# Design review of an antibody Fv against a PTS EIIB protein

The starting Fv covered a surface of loops and adjoining helices on a PTS EIIB type-3 domain-containing protein from Enterococcaceae. This surface combined tyrosine, proline, phenylalanine and leucine side chains with charged lysines and aspartates. Every structure and binding outcome described here was computed, and none was measured.

Target sequence: MMKKIAFVLYGKQLVSVTYIGGLPYTKDLEKKLQAALADTYEVTFKWEEALKNQTVDALIIPEPFMPILNEGNIPEIKVPAHLLLDKQVVEVKRIIDEFFY

Starting Fv: VH: QVQLVQSGAEVKKPGASVKVSCKASGYTFIDSDIHWVRQAPGQRLEWMGWILILISYTKYSQKFQGRVTITRDTSASTAYMELSSLRSEDTAVYYCAGPDLNIPNLNALHYWGQGTLVTVSS VL: DIQMTQSPSTLSASVGDRVTITCRASQSIDDELAWYQQKPGKAPKLLIYDASTLASGVPSRFSGSGSGTEFTLTISSLQPDDFATYYCQQTFDSTTTFGQGTKVEIK

Here is the predicted structure of the unmutated complex.
Amino acid sequence: MMKKIAFVLYGKQLVSVTYIGGLPYTKDLEKKLQAALADTYEVTFKWEEALKNQTVDALIIPEPFMPILNEGNIPEIKVPAHLLLDKQVVEVKRIIDEFFY
Amino acid sequence: QVQLVQSGAEVKKPGASVKVSCKASGYTFIDSDIHWVRQAPGQRLEWMGWILILISYTKYSQKFQGRVTITRDTSASTAYMELSSLRSEDTAVYYCAGPDLNIPNLNALHYWGQGTLVTVSS
Amino acid sequence: DIQMTQSPSTLSASVGDRVTITCRASQSIDDELAWYQQKPGKAPKLLIYDASTLASGVPSRFSGSGSGTEFTLTISSLQPDDFATYYCQQTFDSTTTFGQGTKVEIK
């Protein structure tokens, strides 16, 4: 059964008292992540929906951005934010693979 | 209210460096990214680079790679752009700009500084 | 880098005219396009982001459309305040780029 993962690439503006930081320019990154990961993982970038509905096996969190509220206790895989910003998708996959396998 | 206030105009000789400051107020600076965009007289807007303040991560236009350095001082809520090895074609107005942190778009540049004229002449 | 090409370079129009400006990308950028207005001696002002979303405080006569490689900015009824230069910007890639600009002049 293929593992399901959600990337938490940017936070909600509605929690402005405690800003949940975000990465700019995510569209090209999202396409590259999908291409690199799709043969191993089911990938979503709609992390709020995935968390609410408990539909993923892990959340991918850019370090050192602030934590999200994770009421479902979904496993969190922390990835250095610079790897995502530099689109180092092979190294990102390696980190995720080490968690699951 | 969000404001980006830049340092004043500068006159430089070819080969020198210039460092322009951009002081932010009215929002949480550490949560922002700051872009630098220049415009030579009568020319298009030209993106130079940006910095993600929280982690001091920078991205530069390939045209300026090696000559531009973008930094920040979080205690002063100020970003800086330094351009080295100045040439006459670097004469331009230099702007800093940043997103509106209250909307789910960090890419568009909602707030702009007033601009800093840098003149490079012998 | 992704190339952004605007047309026309200059446009002459009268108050009340419907004005359309086109921006083309050298590759698909989905809806990752912003439009800016700039007046002489002033910083640019954001009008539209994500191709069609109006920025706060921008008059409703401005609208944006398009996706992929072709985008338009429309001013439904040109006002005196709208004589300016307009720039598009791709926000798809982190090495963001601007179009060369379209100057809207009084006829």

HC and LC mark the binder's heavy and light chains, each numbered sequentially. Every variant was made from, and compared with, the best design so far, called the parent.

1. The HC L52M + HC Y57T mutant was predicted to bind far less avidly than its parent, the starting Fv. In CDR-H2, HC L52 had rested against target F65 and L85, while HC Y57 had covered target L85 and D86 and hydrogen-bonded to the latter. The variant could not be placed reliably on the target, so neither substitution could be singled out.

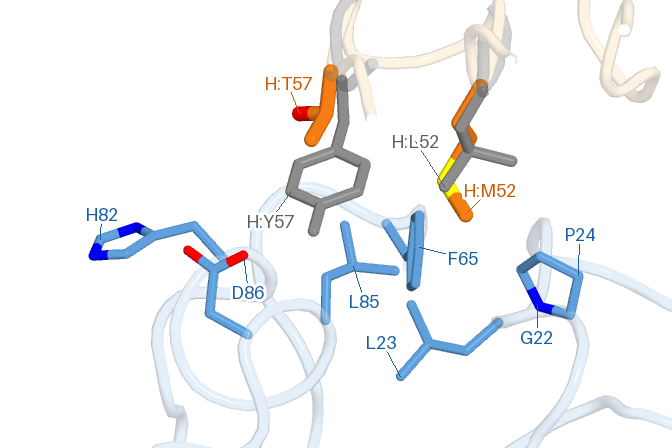
HC L52M + HC Y57T near target F65, L85 and D86, with old side chains gray, new ones orange and target residues blue. The close-ups each come from a single predicted structure, whose polar contacts are dashed; the discussion ignores those that don't recur across predictions.

2. With HC N102E + HC N107T in place, predicted binding fell. HC position 102 made no lasting contact in either form. HC T107 still lay against target Y25 but lacked the asparagine's hydrogen bond to its backbone, and HC L106 left target P24. The shorter reach of threonine's polar group may explain the loss.

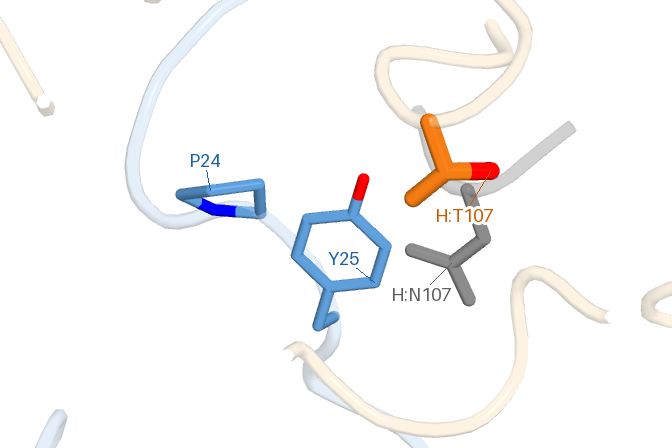
HC N107T beside target P24 and Y25.

3. The modelled interface after HC Y57I + LC S94D was plausibly less stable. HC I57 kept target L85 but, having no polar side chain, lost the bond to target D86. LC D94 exchanged contact with target Y25 for a salt bridge to target K87. The Fv shifted, taking HC H35 and HC W50 off target Y25, and new CDR-H3 contacts with target Y10 apparently did not compensate.

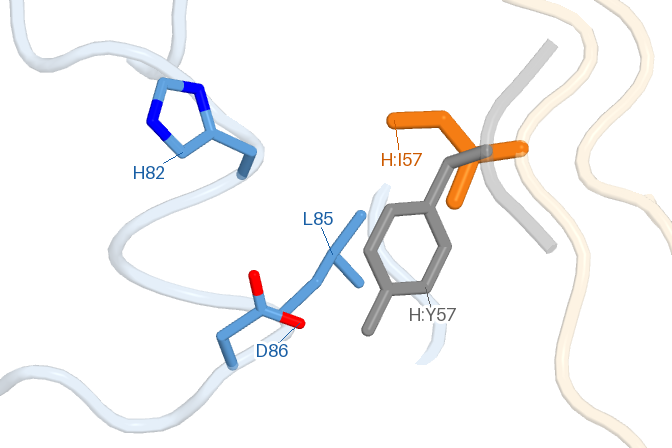
HC Y57I beside target H82, L85 and D86.

4. In this binder, HC Y57H + LC S94T reduced predicted binding. HC H57 lay against target H82 and L85 and kept the hydrogen bond to D86, whereas LC T94 left target Y25 and only grazed T26. The Fv again moved, with HC H35 and HC W50 losing target Y25. Preserving the bond from HC position 57 was evidently not enough.

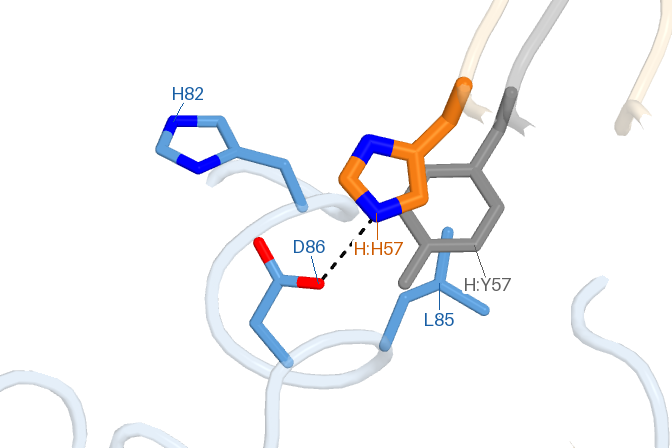
HC Y57H with target H82, L85 and D86.

5. The LC T91A + LC D93F mutant was expected to bind much less avidly than the parent. LC T91 had touched target Y25, and LC D93 had paired with target K87 while sitting near the like-charged target D28. No dependable arrangement of the complex emerged. Trimming the threonine and removing the salt bridge may have cost more than any relief of repulsion returned.

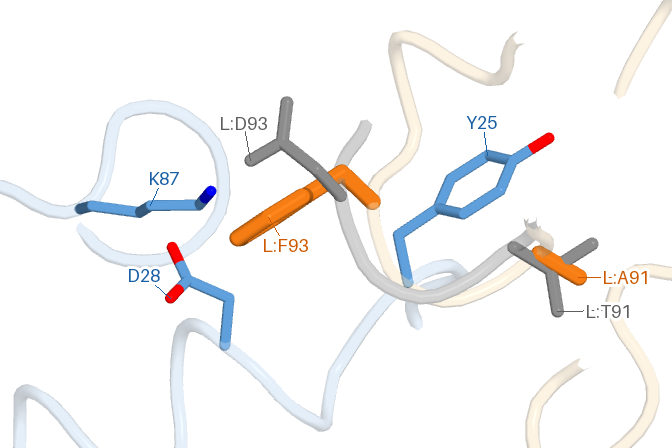
LC T91A + LC D93F laid onto the parent's pose, near target Y25, D28 and K87.

6. With HC L106F + HC N107Q, computed binding dropped. HC F106 met target Y10 where the leucine had met P24. HC Q107, one methylene longer than asparagine, lost the hydrogen bond and only brushed target Y25, suggesting that the amide's placement mattered. Contacts from HC D31 to target Y19 and LC F92 to target K31 also disappeared.

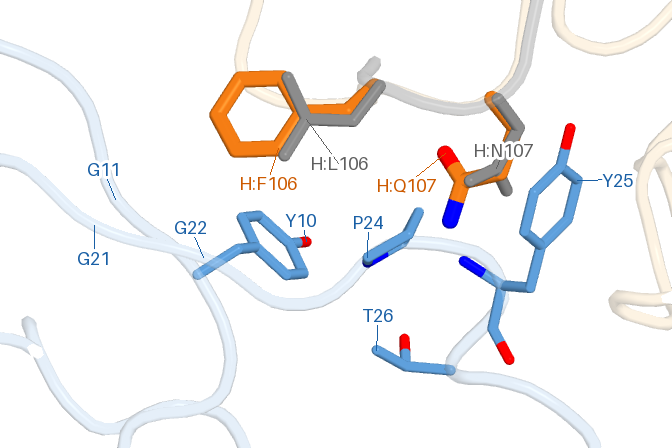
HC L106F + HC N107Q near target Y10, P24 and Y25.

7. After HC L54Q + LC F92E, the interface was predicted to be less stable. The polar HC Q54 scarcely reached target P64 and F65, which the leucine had covered. LC F92 had spanned target K27, D28 and K31; the glutamate formed a salt bridge with K31 but brought negative charge close to D28. LC T91 also lost target Y25. Both substitutions gave up nonpolar packing, and either could have been responsible.

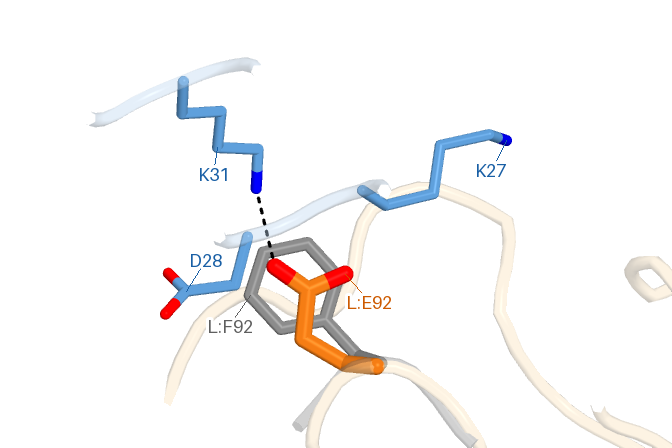
LC F92E beside target K27, D28 and K31.

8. HC D31G + HC N102K boosted predicted binding, and this variant became the parent. HC D31 had leaned on target Y19, whereas the glycine only skimmed target I20 and G21. HC K102, like the asparagine, had no steady partner, but HC D33 gained contact with target P24. Glycine may have let CDR-H1 settle differently, although the contacts did not clearly explain the gain.

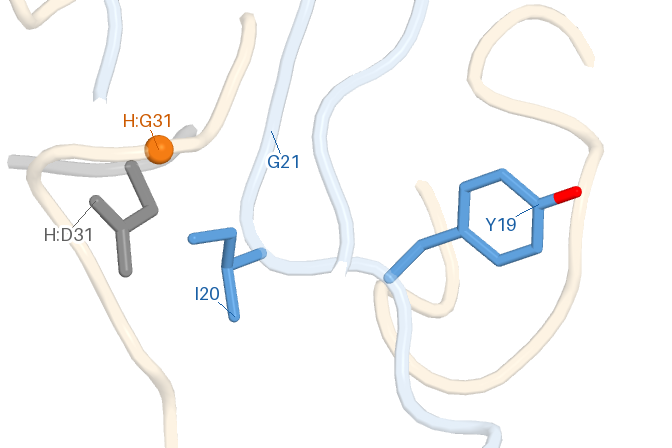
HC D31G near target Y19, I20 and G21.

9. The HC G31T + LC F92L mutant was predicted to bind far less avidly than the new parent. HC T31 found no stable contact, and LC L92 kept target D28 but no longer reached K27 or K31. LC T91 lost target Y25, although LC E32 gained a salt bridge to target K27. As in variant 7, a broad ring seemed better suited to lying along the lysines' hydrocarbon stems.

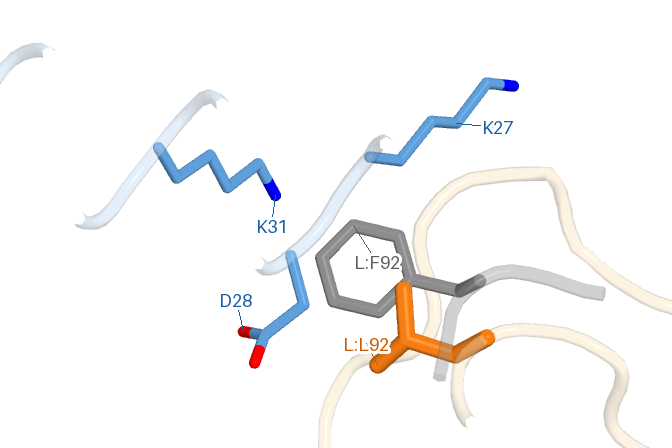
LC F92L with target K27, D28 and K31.

10. With HC W50E + HC I55F in place, expected binding fell steeply. HC W50 had covered target P24 and Y25, and HC I55 had touched target P64. The variant had no reliable modelled position. A carboxylate would be a poor replacement for an indole against those rings, though crowding by HC F55 was also possible.

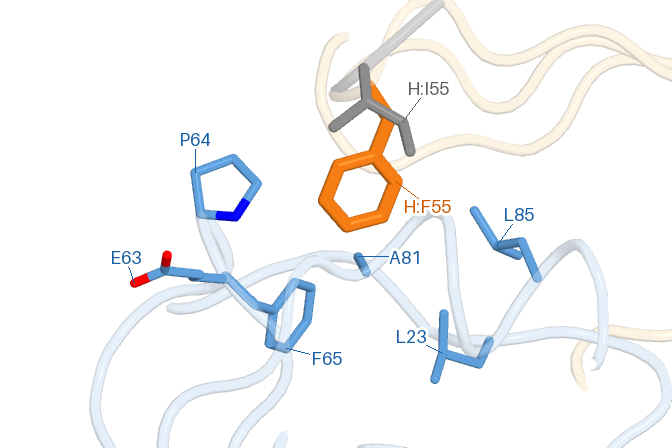
HC I55F near target P64, F65 and L85.

11. The computed interface after HC L54F + HC L106R was plausibly more stable, and both substitutions passed into the parent. HC F54 kept the leucine's contacts with target P64 and F65 and extended to I20. HC R106 retained only target Y10, where the leucine had also touched G22 and P24. HC D33 lost target P24, and LC T91 and LC T96 lost target Y25. Wider nonpolar coverage by the phenylalanine was a reasonable explanation, but it was not tested alone.

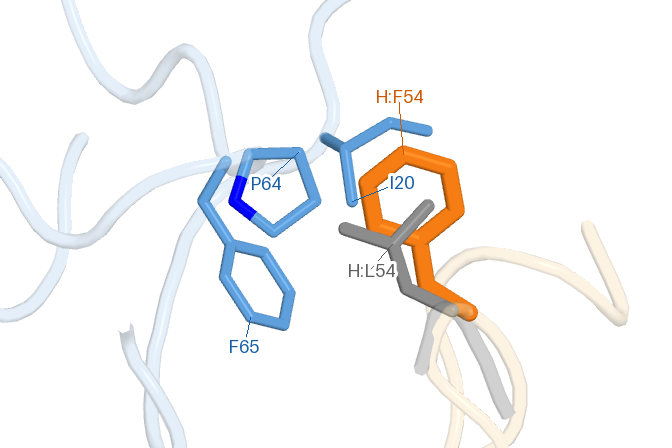
HC L54F beside target I20, P64 and F65.

12. In this parent, HC D33N + HC N107G weakened predicted binding. HC position 33 made only marginal contact before and after. HC N107 had held target Y25 through packing and hydrogen bonds involving the backbone, and glycine left just a glancing touch. That loss probably outweighed new contacts elsewhere, including HC T28 with target Y19.

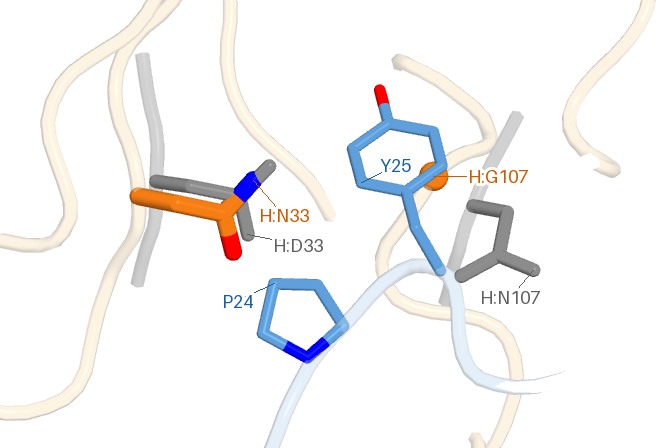
HC D33N + HC N107G near target P24 and Y25.

13. The HC L52W + HC Y57F mutant was expected to bind far less avidly than the parent. HC W52 kept target L85 but traded P24 and F65 for L23 and G22, bonding to the glycine's backbone. HC F57 lay on target H82, L85 and D86 without the tyrosine's hydrogen bonds to D86 and the L85 backbone. The Fv shifted, separating HC W50 from target Y25 and HC F54 from target I20. Excess bulk, the missing hydroxyl or both may have displaced it.

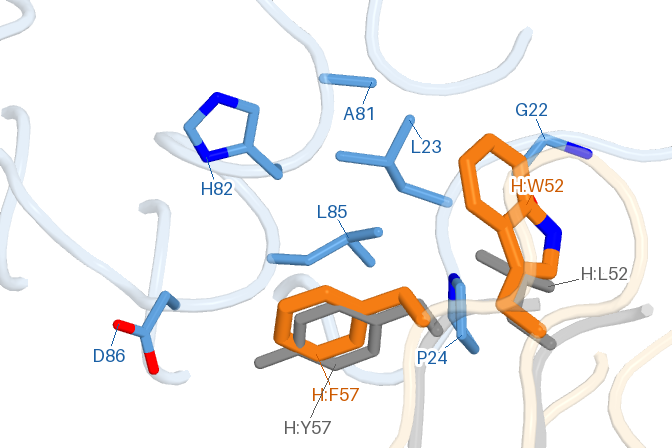
HC L52W + HC Y57F among target G22, L23, H82, L85 and D86.

14. With HC Y57H + HC L101I, modelled binding declined. HC H57 again touched target H82 and L85 and bonded to D86, while the bond to the L85 backbone passed to HC K59. HC I101 lost the leucine's faint contact with target Y10. HC H35 and HC W50 came off target Y25, as in variant 4, which pointed to the shared histidine as the likelier cause.

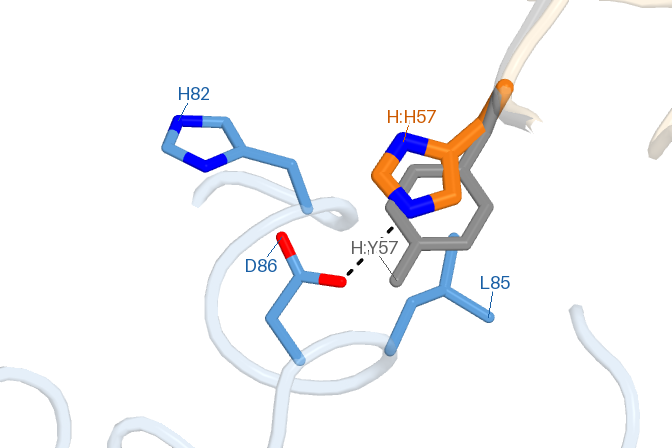
HC Y57H near target H82, L85 and D86.

15. After LC T91S + LC D93P, the predicted interface was much less stable. LC S91 made fuller contact with target Y25. LC P93 rested on target D28 and replaced the salt bridge to target K87 with a backbone hydrogen bond. HC H35 and HC N107 each lost a hydrogen bond to target Y25, although LC T96 gained one. The missing charge, shared with variant 5, may have mattered, as may proline's constraint on the loop.

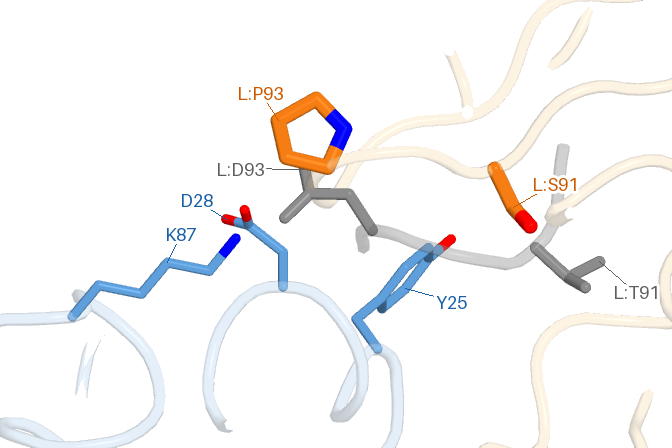
LC T91S + LC D93P beside target Y25, D28 and K87.

16. HC I103F + LC T53K strengthened predicted binding, and both were kept. HC F103 lightly touched target K12, where the isoleucine had no steady contact, and LC position 53 had none in either form. Elsewhere, HC I30 gained target I20, HC D33 regained target P24 and the HC L101 backbone bonded to target Y10, while LC S94 left target Y25. The benefit may therefore have been indirect.

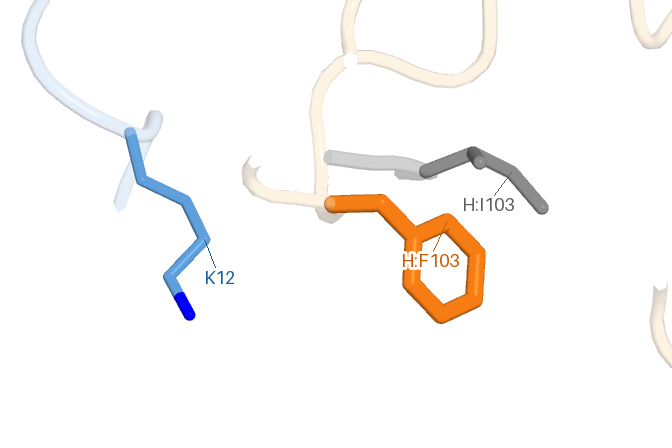
HC I103F near target K12.

Variant 16 was the best design overall and was predicted to bind far better than the starting Fv. It carried HC D31G + HC L54F + HC N102K + HC I103F + HC L106R + LC T53K.

Final Fv: VH: QVQLVQSGAEVKKPGASVKVSCKASGYTFIGSDIHWVRQAPGQRLEWMGWILIFISYTKYSQKFQGRVTITRDTSASTAYMELSSLRSEDTAVYYCAGPDLKFPNRNALHYWGQGTLVTVSS VL: DIQMTQSPSTLSASVGDRVTITCRASQSIDDELAWYQQKPGKAPKLLIYDASKLASGVPSRFSGSGSGTEFTLTISSLQPDDFATYYCQQTFDSTTTFGQGTKVEIK

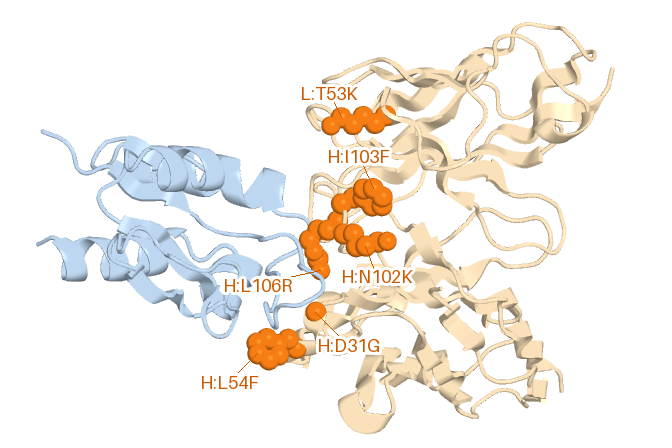
The final complex, with the target pale blue, the binder pale orange and side chains that differ from the start as orange spheres.

Because substitutions came in pairs, preferences at single positions remained inferences. The predictions favored enclosing target P24 and Y25 with the rings of HC H35 and HC W50 and the short amide of HC N107. They also favored nonpolar coverage of target I20, P64, F65 and L85 by a moderately sized HC L52, an aromatic HC F54 and an aliphatic HC I55, with HC Y57 supplying both a ring and a hydroxyl at target L85 and D86. On the light chain, they favored an aromatic LC F92 across target K27, D28 and K31, and an acidic LC D93 facing target K87.

The predicted gains came with glycine at HC 31, larger rings at HC 54 and 103, and basic residues at HC 102, HC 106 and LC 53, none of which formed a salt bridge to the target. The predictions argued against replacing HC Y57, HC N107, LC F92 or LC D93, against putting polar side chains at HC 50 or 54, and against changes that drew HC H35 and HC W50 away from target Y25.